# Side-chain chemistry at a nanobody interface with an SHSP domain-containing protein

The starting design is a nanobody (VHH) that lays its CDR1 and CDR3 loops across a largely helical face of its target, an SHSP domain-containing protein from Actinomycetota. All structures and binding effects described here are computed, and none has been measured. Numbering runs sequentially along each chain.

Target: MMADGFNPQEMIDRFRERAEAVKKRNLPAVGGEERRLFIEQAERDFMDFSIISDASATLENGILTLSIDLRPPDSQSGEQG

Starting design: QVQLQESGGGLVQAGGSLRLSCAASGHTRFLGITGWFRQAPGKEREFVGAINLDDGSTSYADSVKDRFTISRDNAKNTVYLEMNNLKPEDTAVYYCAAGHLPVWDVTADDDYTYWGQGTQVTVSS

Backbone model:
Amino acid sequence: MMADGFNPQEMIDRFRERAEAVKKRNLPAVGGEERRLFIEQAERDFMDFSIISDASATLENGILTLSIDLRPPDSQSGEQG
Amino acid sequence: QVQLQESGGGLVQAGGSLRLSCAASGHTRFLGITGWFRQAPGKEREFVGAINLDDGSTSYADSVKDRFTISRDNAKNTVYLEMNNLKPEDTAVYYCAAGHLPVWDVTADDDYTYWGQGTQVTVSS
Repeated sequence: MMADGFNPQEMIDRFRERAEAVKKRNLPAVGGEERRLFIEQAERDFMDFSIISDASATLENGILTLSIDLRPPDSQSGEQG
Repeated sequence: QVQLQESGGGLVQAGGSLRLSCAASGHTRFLGITGWFRQAPGKEREFVGAINLDDGSTSYADSVKDRFTISRDNAKNTVYLEMNNLKPEDTAVYYCAAGHLPVWDVTADDDYTYWGQGTQVTVSS
């Protein structure tokens, strides 16, 4: 459906760029609750963008499928029946 | 989701050396920073040093600069604290801490998400 104009890997790469951008956000010169909420939001954004940035994607018949493996790395290296 | 385990503590004479390890397990893929903190009895927990896991840069508290070195082994998901020329005032429980972001103030313990149980370092005269 989304023919030559949409590339899933380019979308996924943009999420990687977003995750890196979170690392460069300027912390406001505040303390206490406002600082904690800013950091909490940055952590959530970073995790969400990072998870999506690791996806494998297929686009078939207009259906985009993202597969993301959240298992620990040592589990991912093993193929056990 | 991430577990940290320190090891390598113990009793050492002043002027001696120790190497602490911080092994990370679980969802370690997105960790961006590891820091070392220490707490002596009756004192506040204080920053020792940190390593940015993205670029390998390190920073240290002035009191340990030139004596302590932080390094890492990415294949083992382990960060090390090499402590040289130890002094009695280095006696403390040493904690490793980690987070997903290279924190804006690496010395602020509130910016770290995961913490180990701590390992005792005792430096005798």

In CDR1, F30 lies against target M47, S50 and I51, R29 forms a salt bridge with target D54, and H27 hydrogen-bonds to the backbone of target L70. The binder's own D54, in CDR2, pairs with target K23. In CDR3, H100 and L101 cover the area around target E43 and F46, W104 rests among target L27, F38 and I39, and D111 pairs with target R35.

## CDR1 and the centre of CDR3

With F30Y and H100N, the design is predicted to bind more tightly. Tyrosine keeps the ring's contacts and adds a hydrogen bond to target D54, while N100 gains a backbone hydrogen bond to target E43. Either could be responsible. This candidate becomes the template, the best design so far, on which subsequent candidates are built and judged.

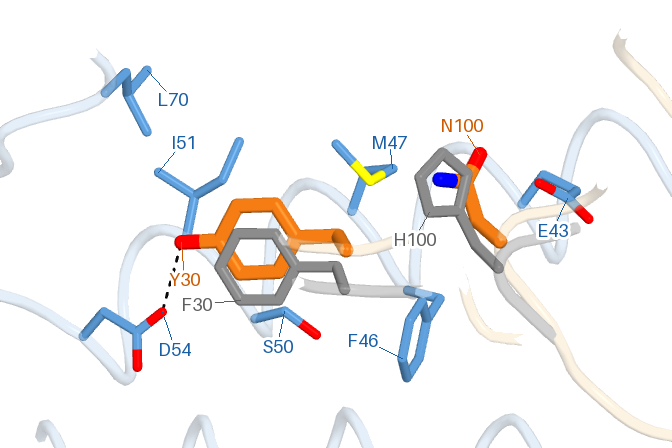
F30Y and H100N beside target E43, M47 and D54, with old side chains gray, new ones orange and target residues blue. In every panel, a dashed line is a polar contact in that particular model; some don't hold up in repeat predictions, and the text doesn't count them.

P102D leaves the prediction about level and is not kept. The proline only grazes target K23, and the aspartate finds no lasting partner despite its complementary charge.

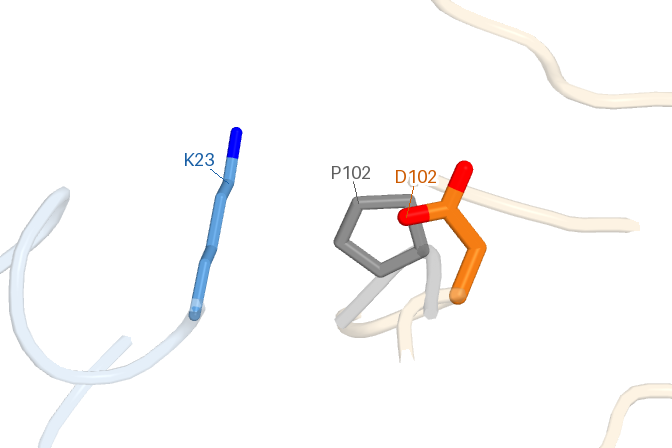
P102D near target K23.

A candidate carrying G26S, Y30R and P102T is far less likely to bind, by the model. It cannot be placed reliably on the target, so its contacts are unknown. Losing the Y30 ring is a plausible cause, since the other two replaced residues hardly meet the target.

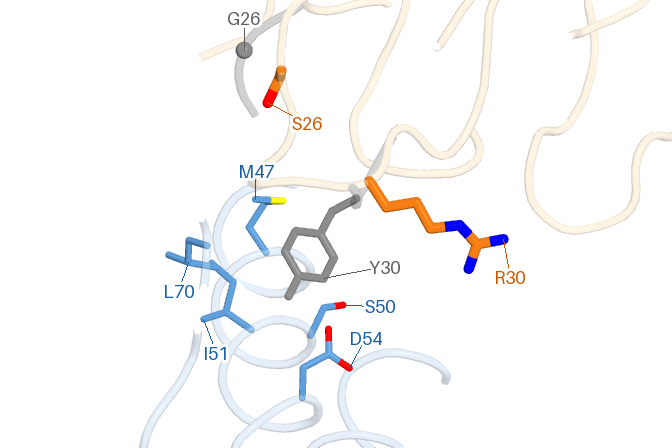
Y30R and G26S, laid onto the template's pose, near target M47, I51 and D54.

## Around target R35, E43 and K23

D111V comes out ahead in the prediction and enters the template. Valine gives up the salt bridge to target R35 and makes only glancing contacts, but binder D110 takes over the pairing. That neighbour may be the better-placed acid, though the contacts do not fully explain the gain, as binder N100 also loses its hold on target E43.

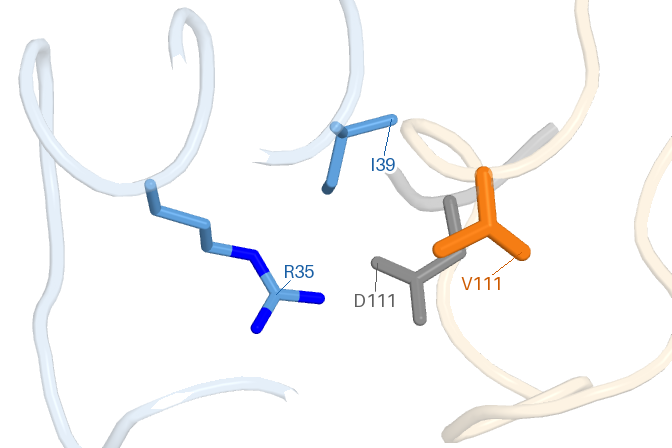
D111V beside target R35 and I39.

With G26E, Y30I and V111R, the modelled interaction gets weaker. R111 gains a salt bridge to target E43, but I30 retains only target I51 from the tyrosine's partners. A short, branched side chain probably cannot span this patch, and it has no hydroxyl to offer target D54.

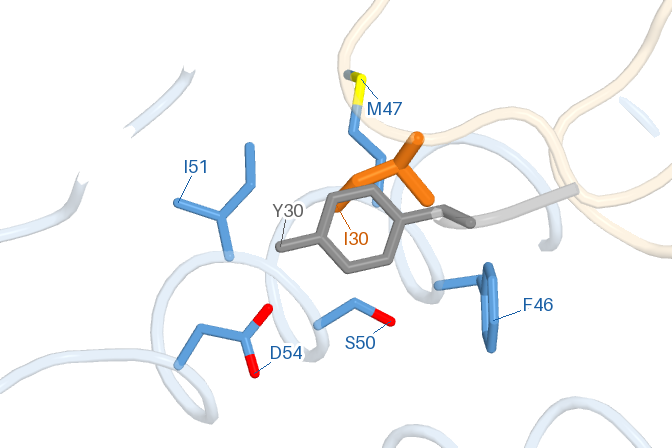
Y30I against target M47, S50, I51 and D54.

Binder D54N makes little difference to predicted binding and is set aside. Its salt bridge to target K23 fades to a light touch, suggesting that this CDR2 pairing contributes little.

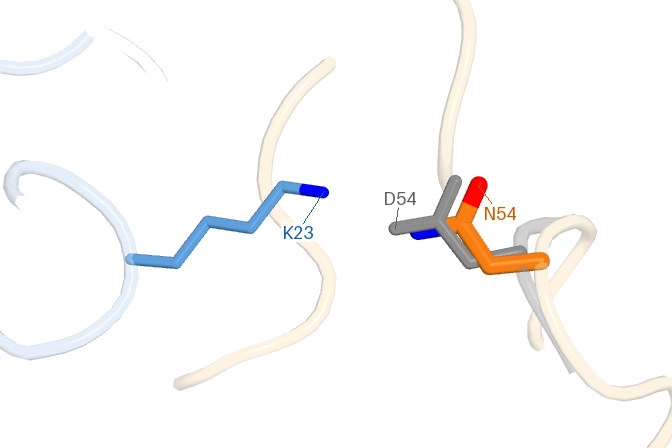
Binder D54N near target K23.

Together, binder R29Y, D54Q and L101V fall behind in the prediction. Y29 loses the salt bridge to target D54, Q54 loses the one to target K23, and V101 keeps target E43 and F46 but no longer reaches V22 or A42. Since an amide was tolerated at binder position 54, the other two substitutions are likelier causes.

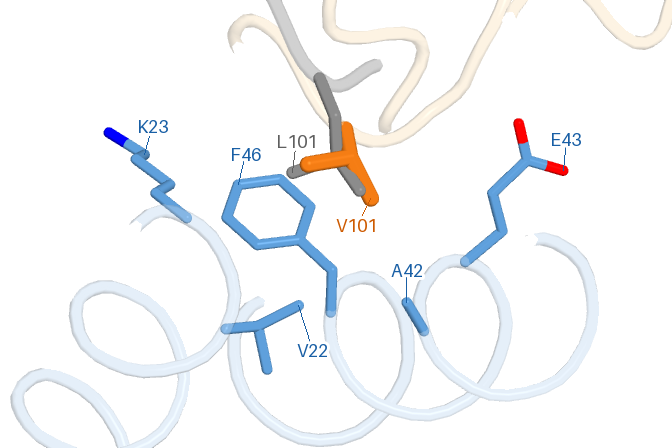
L101V among target V22, A42, E43 and F46.

## The CDR3 loop and its neighbours

V103G with W104F leaves the modelled interaction essentially unchanged, and the template stands. Glycine largely withdraws from target K23. Phenylalanine loses the hydrogen bond to the backbone of target R25 but still covers target L27, F38, I39 and A42, so nonpolar contact appears to be the ring's main role.

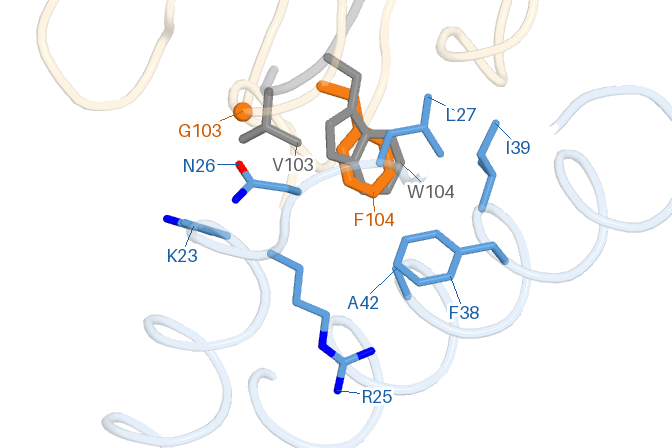
W104F and V103G near target K23, R25, L27 and F38.

The combination of V103D, D110G and V111I is predicted to bind more weakly. G110 cannot pair with target R35, although binder D105 steps in and I111 settles against target I39. Meanwhile D103 loosens contact with target K23, and binder L101 and W104 each lose a contact. The cost may be spread along the loop.

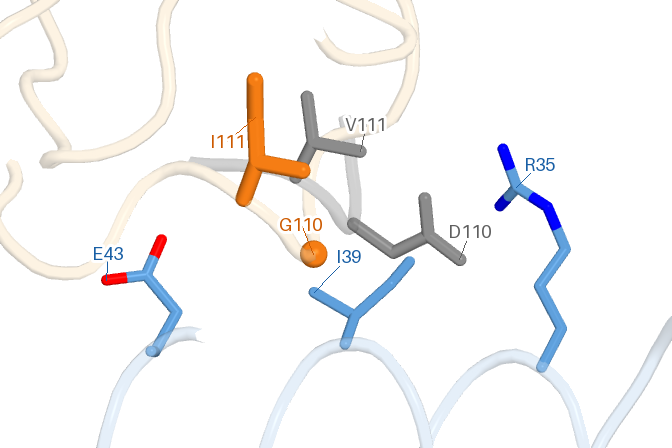
V111I and D110G beside target R35, I39 and E43.

With L101V, P102D and V103G, the design is more likely to bind, by the model, and all three are carried forward. D102 now forms a salt bridge with target K23, which V101 also contacts. Because P102D alone made no difference earlier, its smaller neighbours may give the loop the room or flexibility to bring the charges together.

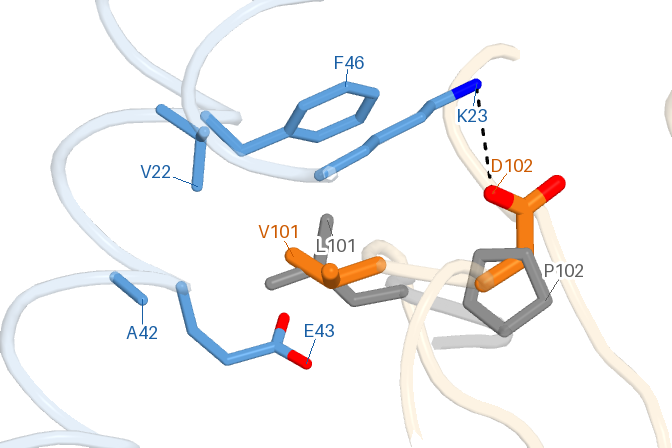
L101V and P102D near target K23, E43 and F46.

G26P, Y30D and D102S come out far behind in the prediction. The binder shifts, and although P26 meets target P72 and P73, D30 leaves the tyrosine's patch, S102 loses target K23, and binder V101 loses target E43 and F46. An acid at position 30 probably suits neither the nonpolar surface nor nearby target D54.

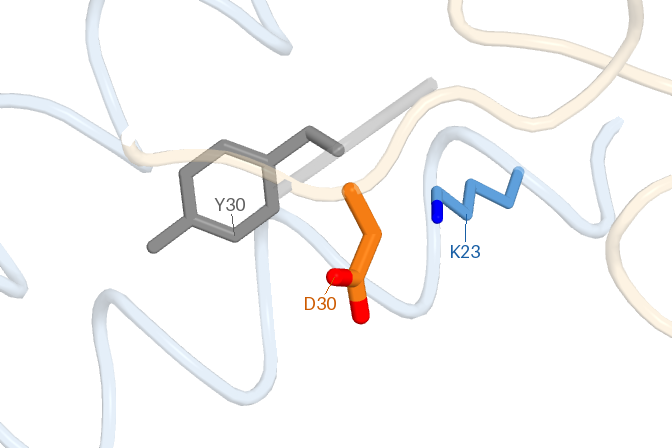
Y30D and target K23, with the earlier binder laid onto the new pose.

On its own, D102Q weakens the modelled interaction. Glutamine still lies against target K23 but cannot form a salt bridge, and new hydrogen bonds from neighbouring residues to target E43 do not compensate. This points to the negative charge as the useful feature.

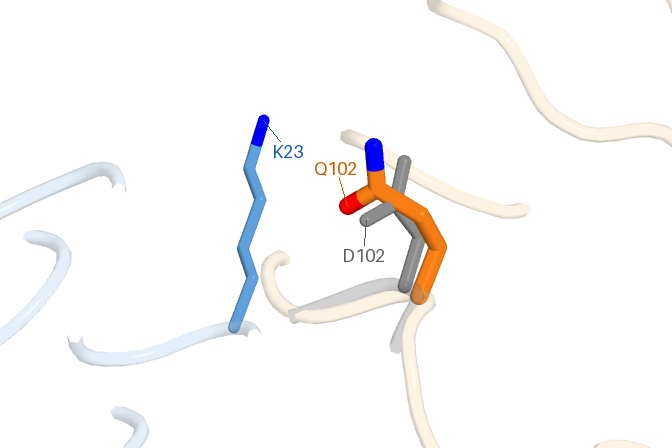
D102Q beside target K23.

## Target E43 and the edges of the site

The candidate with H27R, G99N and D110M is less likely to bind, by the model. R27 remains peripheral and N99 gains a hydrogen bond to target E43, while M110 touches target R35 without pairing with its charge. The missing salt bridge may matter, as may the loss of binder V101 and T113 contacts with target E43.

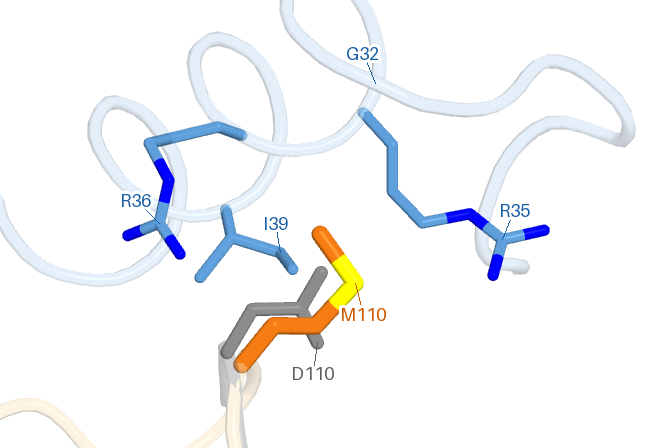
D110M near target R35 and I39.

G99A strengthens the modelled interaction and joins the template. Alanine, like glycine, only brushes target E43, but binder N100 and the V101 backbone gain hydrogen bonds to it. The effect looks indirect, with the methyl group perhaps restricting the loop to a suitable shape.

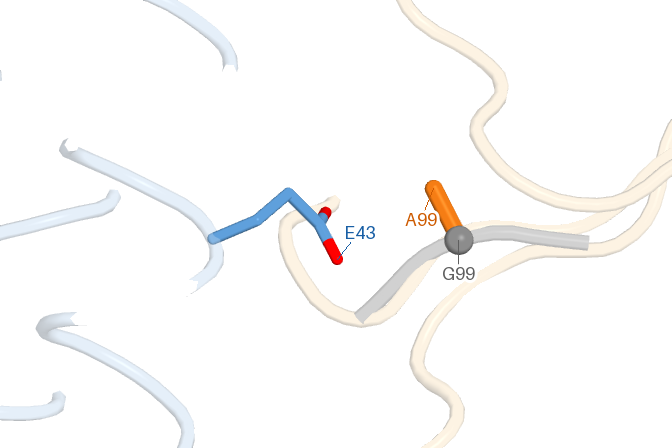
G99A near target E43.

G26P alone neither raises nor lowers predicted binding appreciably and is not retained. Both residues merely skim target P72. This tolerance suggests that the earlier large loss involving G26P came from Y30D, D102S or both.

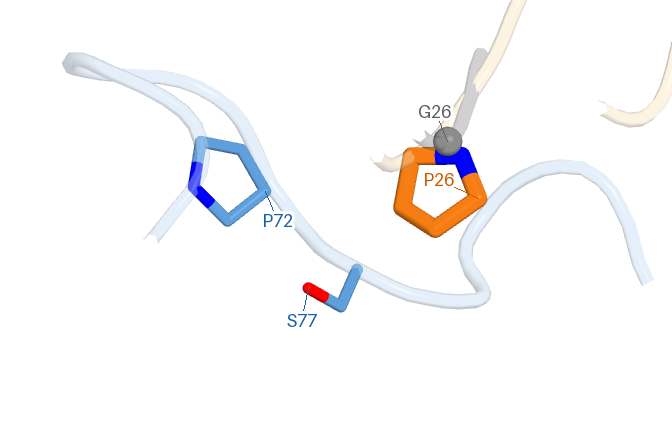
G26P near target P72 and S77.

With A99S, N100S and T113A, the design is predicted to bind more weakly. Both serines hydrogen-bond to target E43, but A113 loses the threonine's bond to it, and binder V101 loses contact with target K23 and E43. Polar groups alone apparently cannot replace a close fit.

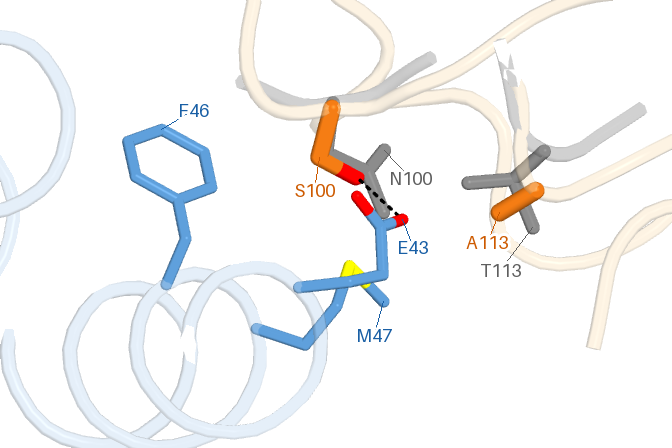
N100S and T113A beside target E43, F46 and M47.

H27Q comes out about even in the prediction, leaving the template unchanged. Histidine and glutamine each make only marginal contact with target L70, as befits a position at the rim.

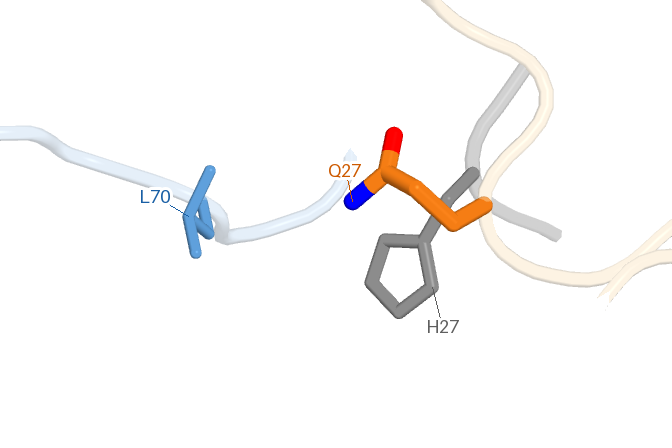
H27Q near target L70.

Binder D54K, A108L and T113V together come out ahead in the prediction and are kept. K54 has no stable partner, L108 lightly meets target L27 and R35, and V113 rests against target E43 instead of hydrogen-bonding to it. Other CDR3 residues gain contact with target V22, I39 and M47. A closer overall fit may explain the result, but no single substitution can be credited.

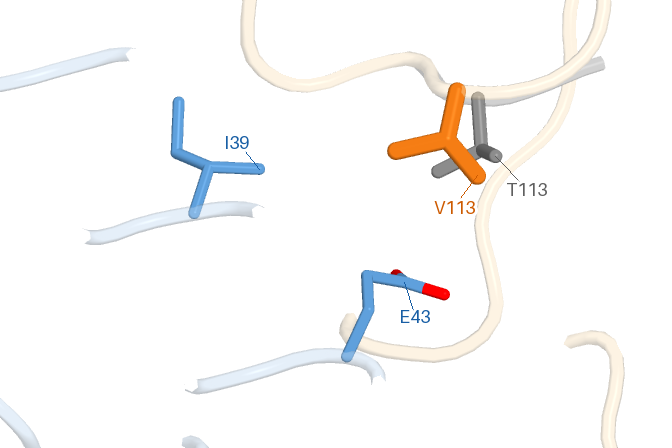
T113V beside target I39 and E43.

R29K is predicted to bind about as well as the template and is not adopted. Lysine preserves the salt bridge to target D54 but loses the hydrogen bond to the backbone of target D69, which suggests that this bond is dispensable.

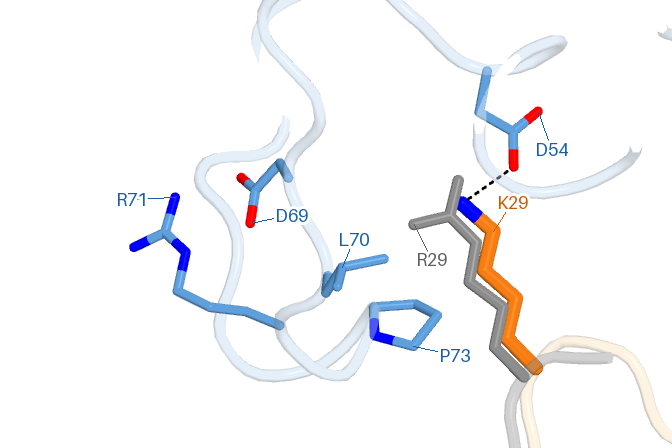
R29K near target D54 and D69.

## The interface as a whole

The best design carries F30Y, D54K, G99A, H100N, L101V, P102D, V103G, A108L, D111V and T113V. It is predicted to bind far more tightly than the starting design, and its interface is modelled with confidence.

Final design: QVQLQESGGGLVQAGGSLRLSCAASGHTRYLGITGWFRQAPGKEREFVGAINLKDGSTSYADSVKDRFTISRDNAKNTVYLEMNNLKPEDTAVYYCAAANVDGWDVTLDDVYVYWGQGTQVTVSS

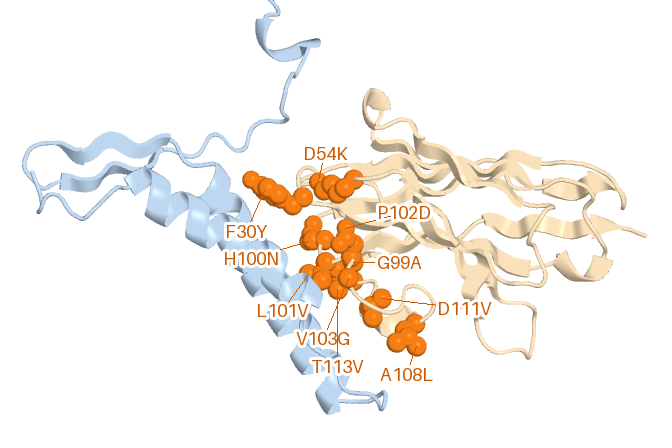
The final complex, with the target pale blue, the binder pale orange and side chains that differ from the start as orange spheres.

In CDR1, the predictions favor tyrosine at position 30, covering target M47, S50 and I51 and hydrogen-bonding to target D54, beside a positive residue at 29. In CDR3, they favor A99, N100 and V101 fitted around target E43 and F46, and an aromatic ring at 104 against target L27, F38, I39 and A42. Two binder acids complete the interface: D102, flanked by small residues, pairs with target K23, and D110 with target R35.

Binder positions 26, 27 and 54 tolerate the single substitutions tried. The changes to avoid are removing the ring at 30, neutralizing the established acids at 102 or 110, and loosening the fit around target E43. Each accompanies weaker predicted binding, although only the loss of charge at 102 is tested in isolation.